# DUF1772 domain-containing protein (Cunninghamellaceae): nanobody design notes

The target is a DUF1772 domain-containing protein from Cunninghamellaceae, and the binder is a nanobody. Residues are numbered sequentially along each chain, not by an antibody scheme.

Target sequence: MAHPILPLLPLIASTAQTTIGIDAVVAIPVLADLSPADASRFFNRYFYRLLGPIITLGTASSMIGSYIYFRRGGNAYFGWGALLAGLHFAYVPLVMYPCQTILENKTNKDDPRSVEKAVKKWVRVHKFRLVGDIMSAVCFTLALSAKD

Starting nanobody, the first baseline: DVQLVESGGGLVQPGGSLRLSCAASGRSISYSVMGWFRQAPGKEREFVVAIVLGVRYDDAVSLEGRFTISRDNAKNTVYLQINSLRPEDTAVYYCASLESPLIYSDDWYYDFDYWGQGTLVTVSS

A model of the two together, with the target as the first chain:
Amino acid sequence: MAHPILPLLPLIASTAQTTIGIDAVVAIPVLADLSPADASRFFNRYFYRLLGPIITLGTASSMIGSYIYFRRGGNAYFGWGALLAGLHFAYVPLVMYPCQTILENKTNKDDPRSVEKAVKKWVRVHKFRLVGDIMSAVCFTLALSAKD
Amino acid sequence: DVQLVESGGGLVQPGGSLRLSCAASGRSISYSVMGWFRQAPGKEREFVVAIVLGVRYDDAVSLEGRFTISRDNAKNTVYLQINSLRPEDTAVYYCASLESPLIYSDDWYYDFDYWGQGTLVTVSS
Repeated sequence: MAHPILPLLPLIASTAQTTIGIDAVVAIPVLADLSPADASRFFNRYFYRLLGPIITLGTASSMIGSYIYFRRGGNAYFGWGALLAGLHFAYVPLVMYPCQTILENKTNKDDPRSVEKAVKKWVRVHKFRLVGDIMSAVCFTLALSAKD
Repeated sequence: DVQLVESGGGLVQPGGSLRLSCAASGRSISYSVMGWFRQAPGKEREFVVAIVLGVRYDDAVSLEGRFTISRDNAKNTVYLQINSLRPEDTAVYYCASLESPLIYSDDWYYDFDYWGQGTLVTVSS
């Protein structure tokens, strides 16, 4: 039989995901003040070290939330929280080009500020993603607070 | 401190449905773990289903989703909906509550604090 902590797992995962998102929108703008080489070097380490945790947390919150909603009689907030958590991954197409520009240091003589511009676009998109992650965590909080 | 009174038991034909009620008094059950157990004649009491923070727990795969627990916080009442009744479901059904704050108990479904007197469900042809 599943452990009684199961109803808490989506909230734990979505809160951790939100925390990572806050760090991203606070720390990554600093890269716009660095040389393209330094910005690219830091972003490479940051991105690849966080990729696993981000995928794990988003998948866990979305899948466990869905399981509770569809199979264990969880209220609608578990369903909405799971949907919002899964939508985290819908932002991947919106940042693919800015990510590549930063990761590969695509600075050239015709656009010497290309990495700086990519950082700013990346941050802008991630602010919207962060709101979605916060709303997911709020839904999971409401799911646990609802009386039925 | 909490008192649990089951009702809704009776004689039912195979294939029928029955809804048991468990009225709680003395404390709100909104955040308690509420569960249903049953004891067939000559058998040990067994766990049927529980509700933990709005999430349904059933350990017995053989119950095949025929048992659904729900809670009405306004009435401080827990329900057990039993569908597709079979003769082997004949038992005394007990409501129980668990007020333990311990999240890490692997055997939590054996250690409920308060128990009702039970209601008899008889399924016969």

Every structure and every binding outcome on this page was computed, and none was measured in the laboratory.

## 1. Ser30Arg and Ile103Leu

Ser30Arg, in the first binding loop (CDR1), and Ile103Leu, in the third (CDR3), were made together. The double mutant was expected to be a stronger binder than the starting design, and it became the new baseline. Neither original residue had a steady contact with the target. In the new model, the Arg30 side chain hydrogen-bonded to the backbone of target Ser145 and lay against that residue, while Leu103 only grazed target His3. Binder Val52, which was not mutated, also gained contact with target Pro7. A longer, polar side chain at position 30 probably helped by reaching Ser145, but the two mutations were never separated, so the gain belongs to the pair.

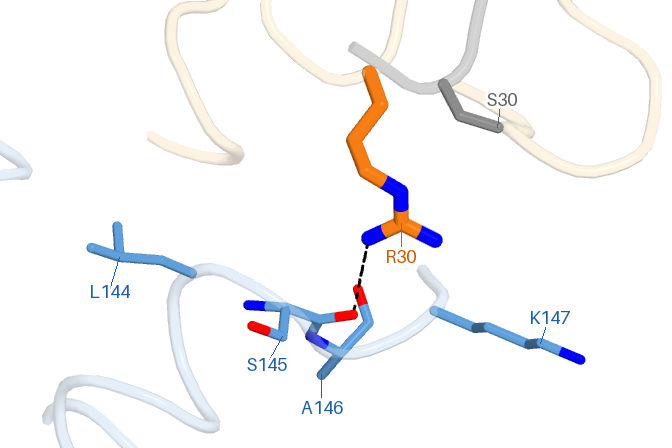
Ser30Arg in close-up, with the old side chain in gray, the new one in orange and target residues Leu144, Ser145, Ala146 and Lys147 in blue. These views use one predicted model apiece and draw its polar contacts as dashes; the text counts only contacts that most of the models share.

## 2. Asp58Arg

Asp58Arg reversed a charge in the second binding loop, CDR2. Predicted affinity was far lower, and the baseline stayed as it was. Asp58 had formed a salt bridge with target Arg72. For the mutant, the modelling gave no placement on the target that could be trusted, so the new side chain's contacts are unknown. The likely reason is charge: arginine at this position would set positive against positive where there had been an attraction.

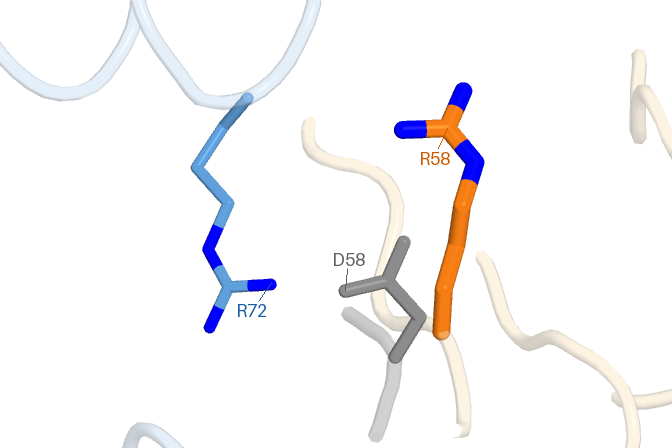
Asp58Arg in close-up, with target residue Arg72.

## 3. Tyr31Ile

In CDR1, Tyr31Ile exchanged an aromatic side chain for a smaller, purely aliphatic one. The mutant was expected to be a much weaker binder, so the baseline did not change. The contacts do not explain this. Tyr31 had no steady contact with the target, and the mutant's pose was too uncertain to interpret. An indirect role, such as supporting the shape of the loop, is possible, but nothing in the model demonstrates it.

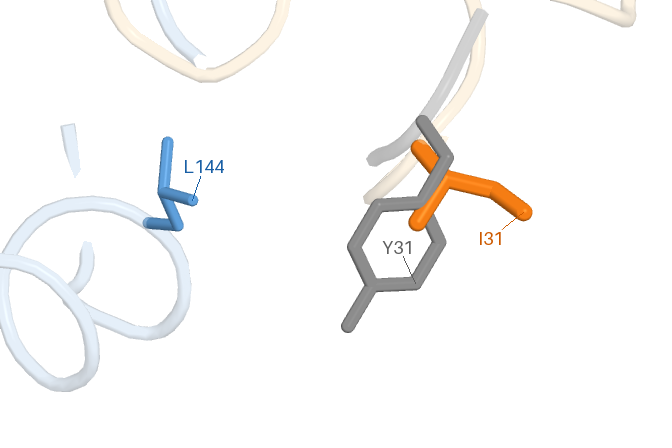
Tyr31Ile in close-up, with target residue Leu144.

## 4. Val52Gly

Val52Gly removed a whole side chain from CDR2. Predicted affinity fell by a large margin, and the baseline was kept. Val52 had rested against target Pro4 and Pro7, two nonpolar residues near the start of the target chain. Glycine has no side chain with which to replace that contact, which probably accounts for much of the loss. The mutant's own binding position could not be modelled reliably.

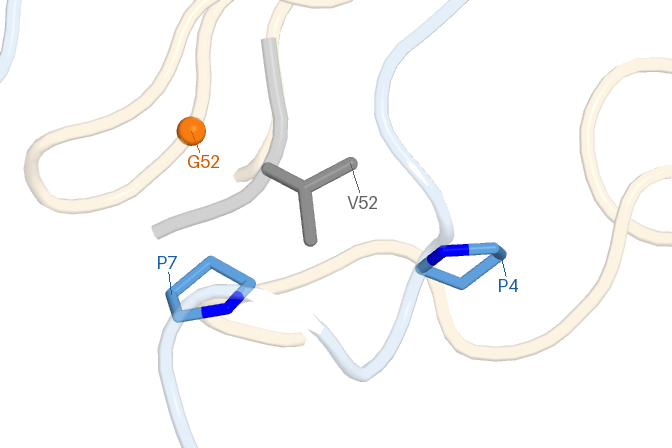
Val52Gly in close-up, with target residues Pro4 and Pro7.

## 5. Arg30Leu and Tyr109Phe

This round combined Arg30Leu in CDR1 with Tyr109Phe in CDR3. The pair was expected to be a far weaker binder, and the baseline remained in place. Arg30 had been hydrogen-bonding through its side chain to the backbone of target Ser145, and Tyr109 had been in contact with target Met1. Leucine cannot make that hydrogen bond, which may have contributed. Still, the mutations were tested only together and the resulting pose was unreliable, so the loss cannot be divided between them.

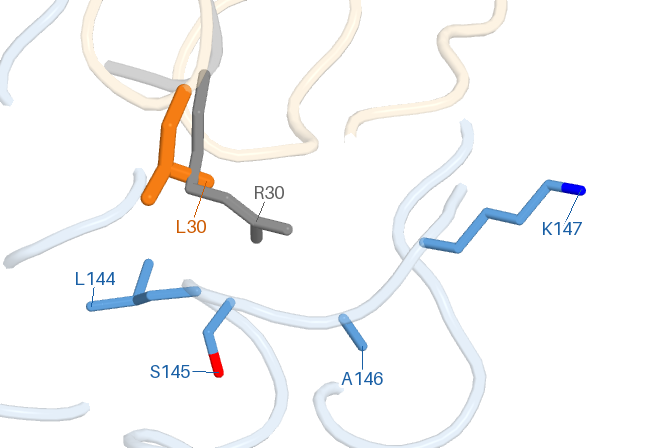
Arg30Leu in close-up, with target residues Leu144, Ser145, Ala146 and Lys147.

## 6. Leu53Trp and Trp108His

Here Leu53Trp in CDR2 was paired with Trp108His in CDR3. Predicted affinity was much lower than the baseline's, which was carried forward unchanged. Leu53 had sat among target Pro7, Leu8 and Leu144, an entirely nonpolar group. Trp108 had covered target Met1 and Pro4, and its side chain had hydrogen-bonded to the backbone of Ala2. A bulkier group at 53, a smaller and more polar one at 108, or both could have been responsible. No dependable model of the mutant was available to decide between them.

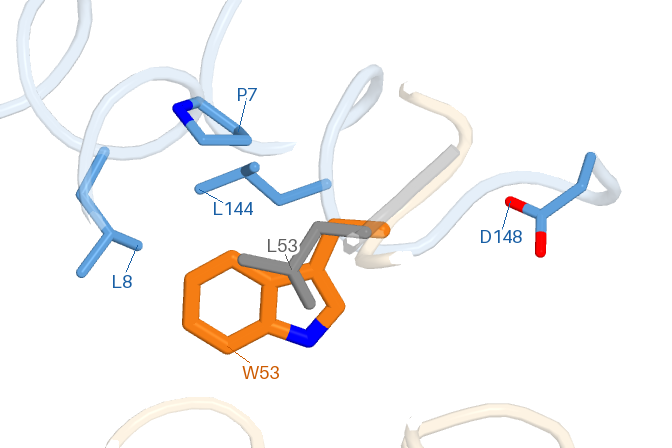
Leu53Trp in close-up, with target residues Pro7, Leu8, Leu144 and Asp148.

## 7. Val52Thr

Val52Thr made a subtle swap in CDR2, since threonine is close to valine in size but carries a hydroxyl group. Even so, the mutant was expected to be a far weaker binder, and the baseline held. Valine had been in contact with target Pro4 and Pro7. Placing a small polar side chain against two prolines may have cost favorable nonpolar contact, although the size of the predicted drop is surprising for so modest a change. The mutant's pose was not clear enough to settle the question.

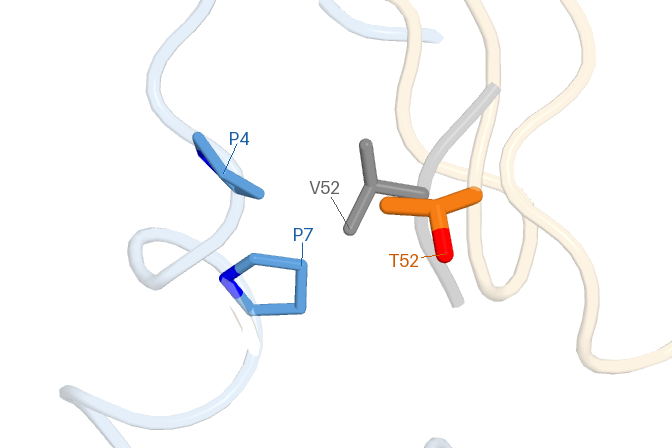
Val52Thr in close-up, with target residues Pro4 and Pro7.

## 8. Gly54Asp and Tyr104Ala

Gly54Asp in CDR2 and Tyr104Ala in CDR3 were introduced together. Predicted affinity was essentially unchanged, and the baseline was retained. Gly54 had only skimmed target Arg72, Gly73 and Gly74, whereas Asp54 hydrogen-bonded to target Asn75. Tyr104 had lacked a steady contact; Ala104 touched target Pro4, and its backbone hydrogen-bonded to His3. Elsewhere, binder Val33 now met target Pro4 and binder Asn73 met target Asp148. These added contacts brought no overall predicted benefit, and the model does not show what offset them.

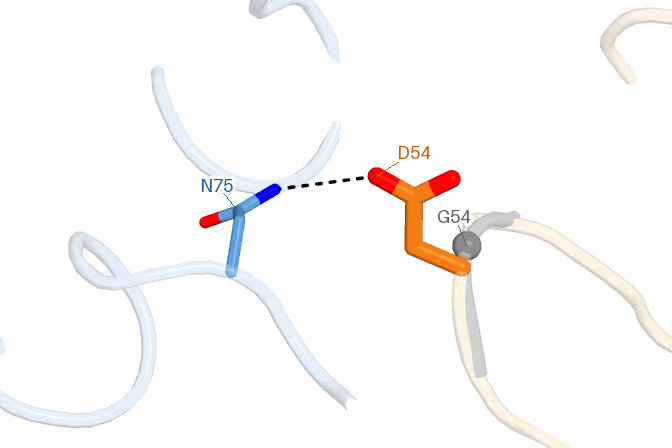
Gly54Asp in close-up, with target residue Asn75.

## 9. Leu103Ser and Trp108Tyr

Both mutations, Leu103Ser and Trp108Tyr, fell in CDR3. Together they were expected to give a much weaker binder, and the baseline was not replaced. Leu103 had made only slight contact with target His3. Trp108 had contributed much more, with packing against target Met1 and Pro4 and a side-chain hydrogen bond to the backbone of Ala2. The smaller ring of tyrosine may have filled that site less well, but the pairing leaves the cause open, as does the lack of a trustworthy pose.

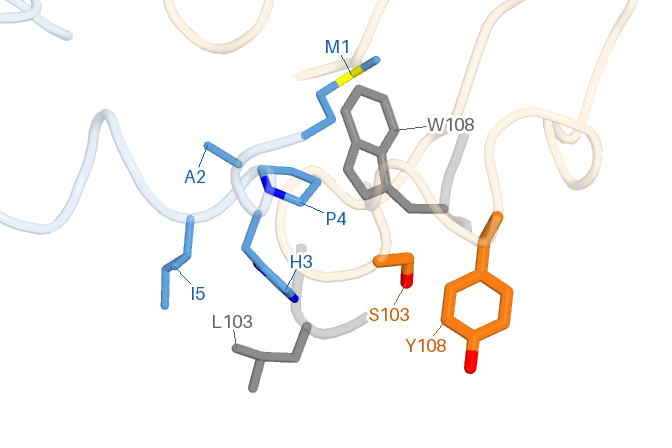
Trp108Tyr and Leu103Ser in close-up, with the variant laid onto the earlier design's pose and target residues Met1, Ala2, His3, Pro4 and Ile5.

## 10. Val52His

Val52His put a larger, polar, aromatic side chain into CDR2. This mutant was expected to be a stronger binder, and it became the new baseline. Valine had touched target Pro4 and Pro7. His52 kept its packing on Pro4 and added a side-chain hydrogen bond to that residue's backbone, but the contact with Pro7 disappeared, as did one between binder Tyr57 and Pro4. Histidine probably suited the site because it combined enough bulk to cover the proline with a polar group that found a partner. Glycine lacks both features, and threonine is smaller.

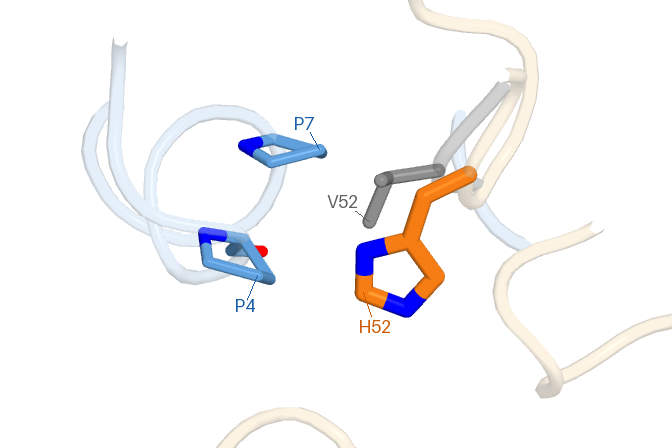
Val52His in close-up, with target residues Pro4 and Pro7.

## 11. Tyr57Phe

Tyr57Phe removed a single hydroxyl group from CDR2. Predicted affinity was higher, and the mutant became the new baseline. Tyr57 had packed against target Met1, Ala2 and His3, with a side-chain hydrogen bond to the His3 backbone. Phe57 gave up that bond and the contact with Met1, but it now reached Pro4, Leu6 and Pro7 while keeping Ala2 and His3. A fully nonpolar ring probably fits this largely nonpolar stretch better. The change was not free of cost: binder Arg56 now sat close to the like-charged target Arg72, and binder Leu102 lost contact with Pro4.

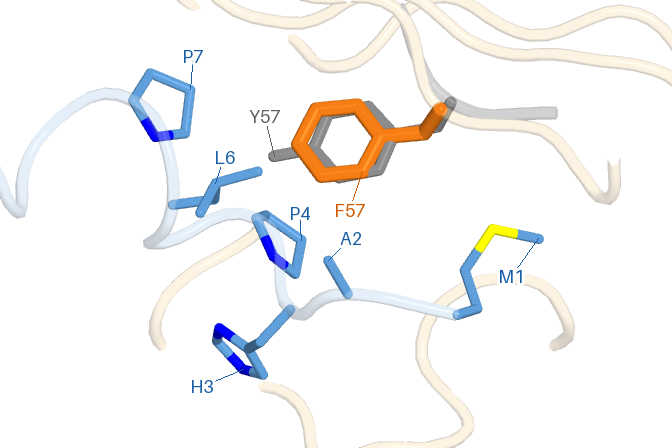
Tyr57Phe in close-up, with target residues Met1, Ala2, His3, Pro4, Leu6 and Pro7.

## 12. Trp108Met

In CDR3, Trp108Met replaced a large aromatic side chain with a flexible, nonpolar one. The mutant was expected to be a far weaker binder, leaving the baseline in place. Trp108 had packed on target Met1 and Pro4 and hydrogen-bonded to the backbone of Ala2, while Met108 had no steady contact at all. Binder Phe57 picked up Met1 but let go of His3. Methionine has neither the broad ring nor the hydrogen-bonding group of tryptophan, which probably explains the loss.

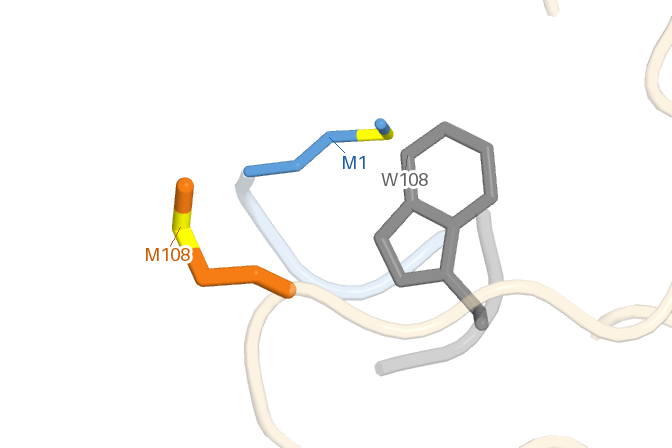
Trp108Met in close-up, with the old binder laid onto the new pose and target residue Met1.

## 13. Val55Phe

Val55Phe enlarged a nonpolar side chain in CDR2. Predicted affinity was much lower, and the baseline carried on. Val55 had been surrounded by target Pro7, Ile68, Arg72 and Phe78. Phenylalanine is also nonpolar, so polarity is unlikely to be the problem. Its greater size may simply not have fitted among those neighbors, although the model offered no reliable pose in which to check.

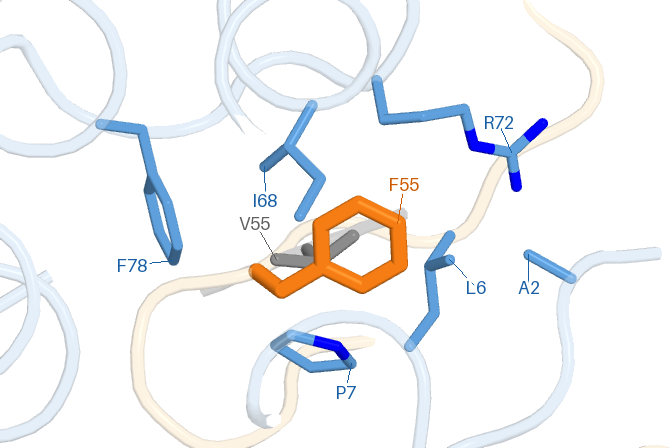
Val55Phe in close-up, with target residues Ala2, Leu6, Pro7, Ile68, Arg72 and Phe78.

## 14. Trp108Ile

Trp108Ile put a compact, branched aliphatic residue at the CDR3 tryptophan position. It was expected to be a much weaker binder, and the baseline stood. The packing on target Met1 and Pro4 was lost, along with the hydrogen bond to the Ala2 backbone, and Ile108 formed no steady contact in their place. Binder Phe57 also lost His3. As with methionine, a nonpolar character alone seems not to have been enough to stand in for tryptophan.

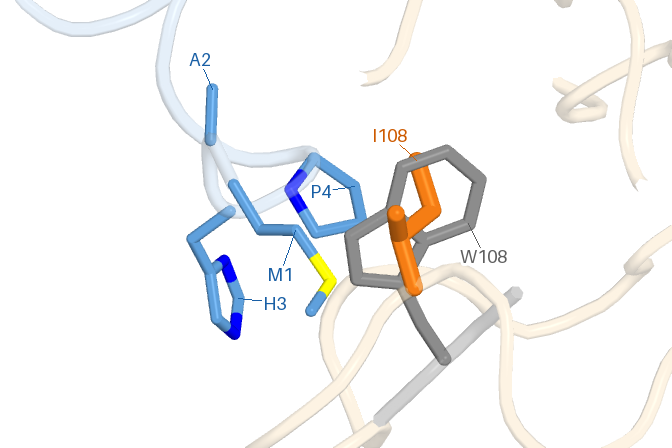
Trp108Ile in close-up, with target residues Met1, Ala2, His3 and Pro4.

## 15. Asp58Ile and Ser105Thr

Asp58Ile in CDR2 was made alongside Ser105Thr in CDR3. The double mutant was expected to be a weaker binder, by a clear though not drastic margin, so the baseline stayed. Asp58 had held its salt bridge with target Arg72, while Ile58 only brushed Met1 and Arg72. Position 105 looked the same before and after, with a faint touch on target His3. Binder Arg56 also lost its hydrogen bond to the backbone of target Arg71. Loss of the negative charge at 58 is the likelier cause, but the mutations were not tested apart.

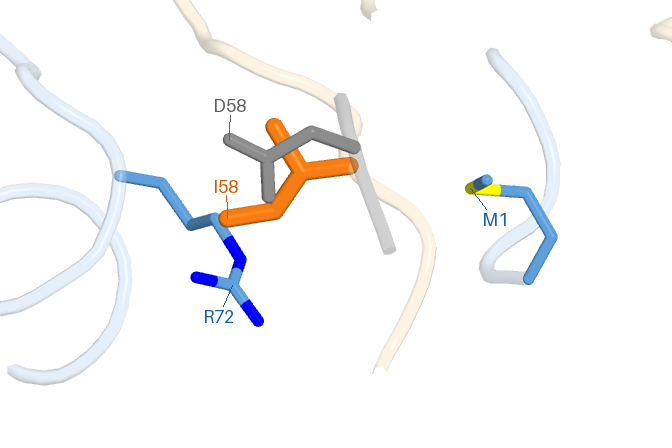
Asp58Ile in close-up, with target residues Met1 and Arg72.

## 16. Leu102Ser

Leu102Ser exchanged a nonpolar CDR3 side chain for a small polar one. Predicted affinity was about the same, and the baseline was kept. Leu102 had packed against target Ile5 and Leu8. Ser102 gave up those contacts, and its backbone hydrogen-bonded to target His3 instead, while the similar bond from the backbone of binder Tyr104 was lost. One backbone bond replacing another may have helped to keep the balance, though the model does not show how the lost packing was repaid.

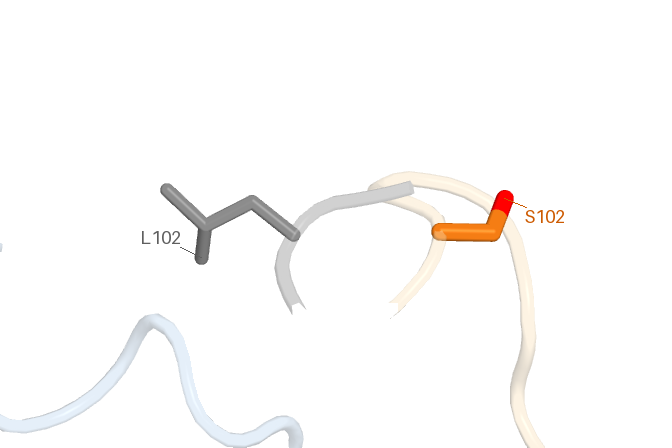
Leu102Ser in close-up, with the old binder laid onto the new pose.

## 17. Arg56Tyr

Arg56Tyr replaced a charged CDR2 side chain with an aromatic one. The mutant was expected to be a far weaker binder, and the baseline was unchanged. The Arg56 side chain had hydrogen-bonded to the backbone of target Arg71 and packed on Arg72, despite the like charge there. Tyr56 kept the backbone-to-backbone hydrogen bond with Arg72, and its backbone made another to the same residue, but the side-chain bond to Arg71 was gone. Binder Val33 and His52 lost their packing on Pro4, and Val55 lost Arg72. Arginine's long, polar side chain was probably worth more here than its unfavorable charge.

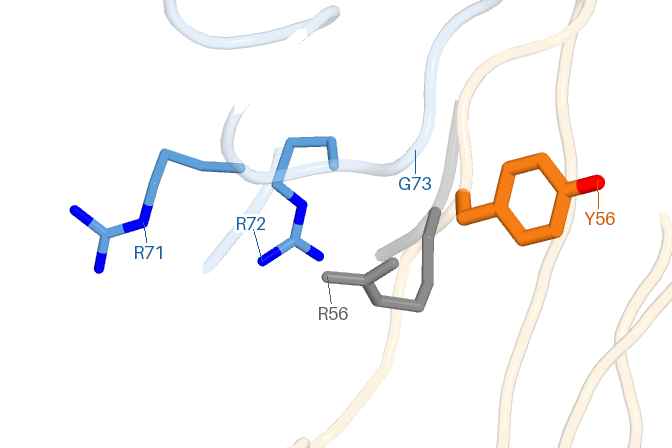
Arg56Tyr in close-up, with target residues Arg71, Arg72 and Gly73.

## 18. Ser100Asn

Ser100Asn swapped one polar CDR3 residue for a slightly larger one. Predicted affinity did not noticeably change, and the baseline remained. Neither Ser100 nor Asn100 had a steady contact with the target, which fits the neutral result.

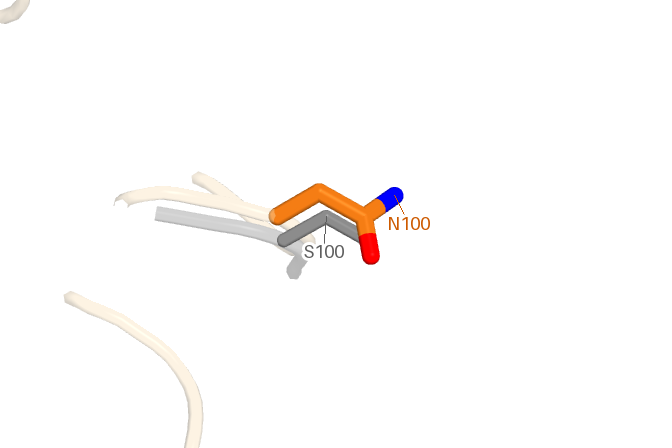
Ser100Asn in close-up.

## The final design

The best design overall was the one reached with Tyr57Phe. It carries Ser30Arg, Val52His, Tyr57Phe and Ile103Leu, and it was expected to be a far stronger binder than the starting nanobody.

Final nanobody: DVQLVESGGGLVQPGGSLRLSCAASGRSIRYSVMGWFRQAPGKEREFVVAIHLGVRFDDAVSLEGRFTISRDNAKNTVYLQINSLRPEDTAVYYCASLESPLLYSDDWYYDFDYWGQGTLVTVSS

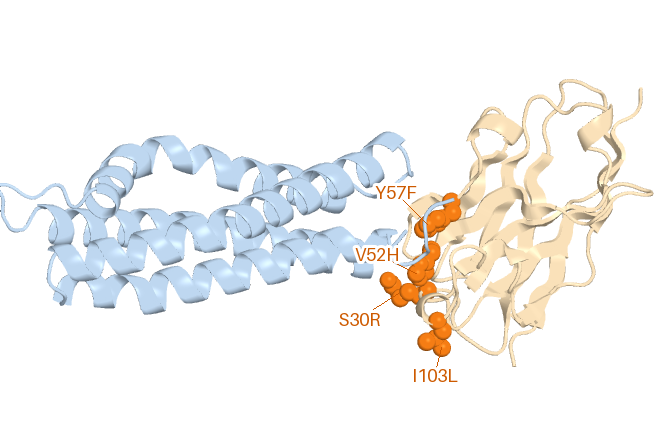
The whole final complex, with the target in pale blue, the binder in pale orange and the side chains that differ from the start as orange spheres.

## What this target wants from a binder

The predictions favor a binder whose CDR2 lies along the nonpolar start of the target chain and also engages target Arg72. At position 52, they favor histidine, which can both pack on Pro4 and hydrogen-bond to its backbone; valine came next, while glycine and threonine fared badly. Position 57 favored phenylalanine over tyrosine. Position 55 favored compact valine over phenylalanine, and leucine at 53 is worth keeping, although its only replacement was tested alongside another mutation.

Around Arg72, position 58 should stay acidic. Arginine there was strongly disfavored, and isoleucine was disfavored as part of a pair. Position 56 favored arginine over tyrosine, so a positive charge near Arg72 is not always harmful when the side chain finds other partners.

In CDR3, Trp108 looks like an anchor on Met1, Ala2 and Pro4. Methionine and isoleucine each failed there on their own, and histidine and tyrosine failed in combinations. Arginine at 30 is a reasonable choice for reaching Ser145, but both tests of that position included a second mutation. Tyr31 is best left alone, for reasons the contacts do not reveal.

Positions 100 and 102 tolerated the one change tried at each, and 54 and 104 tolerated a joint change, so these are the more promising places to vary the sequence. The main things to avoid are positive charge at 58, lost bulk at 52 or 108, and added bulk at 55.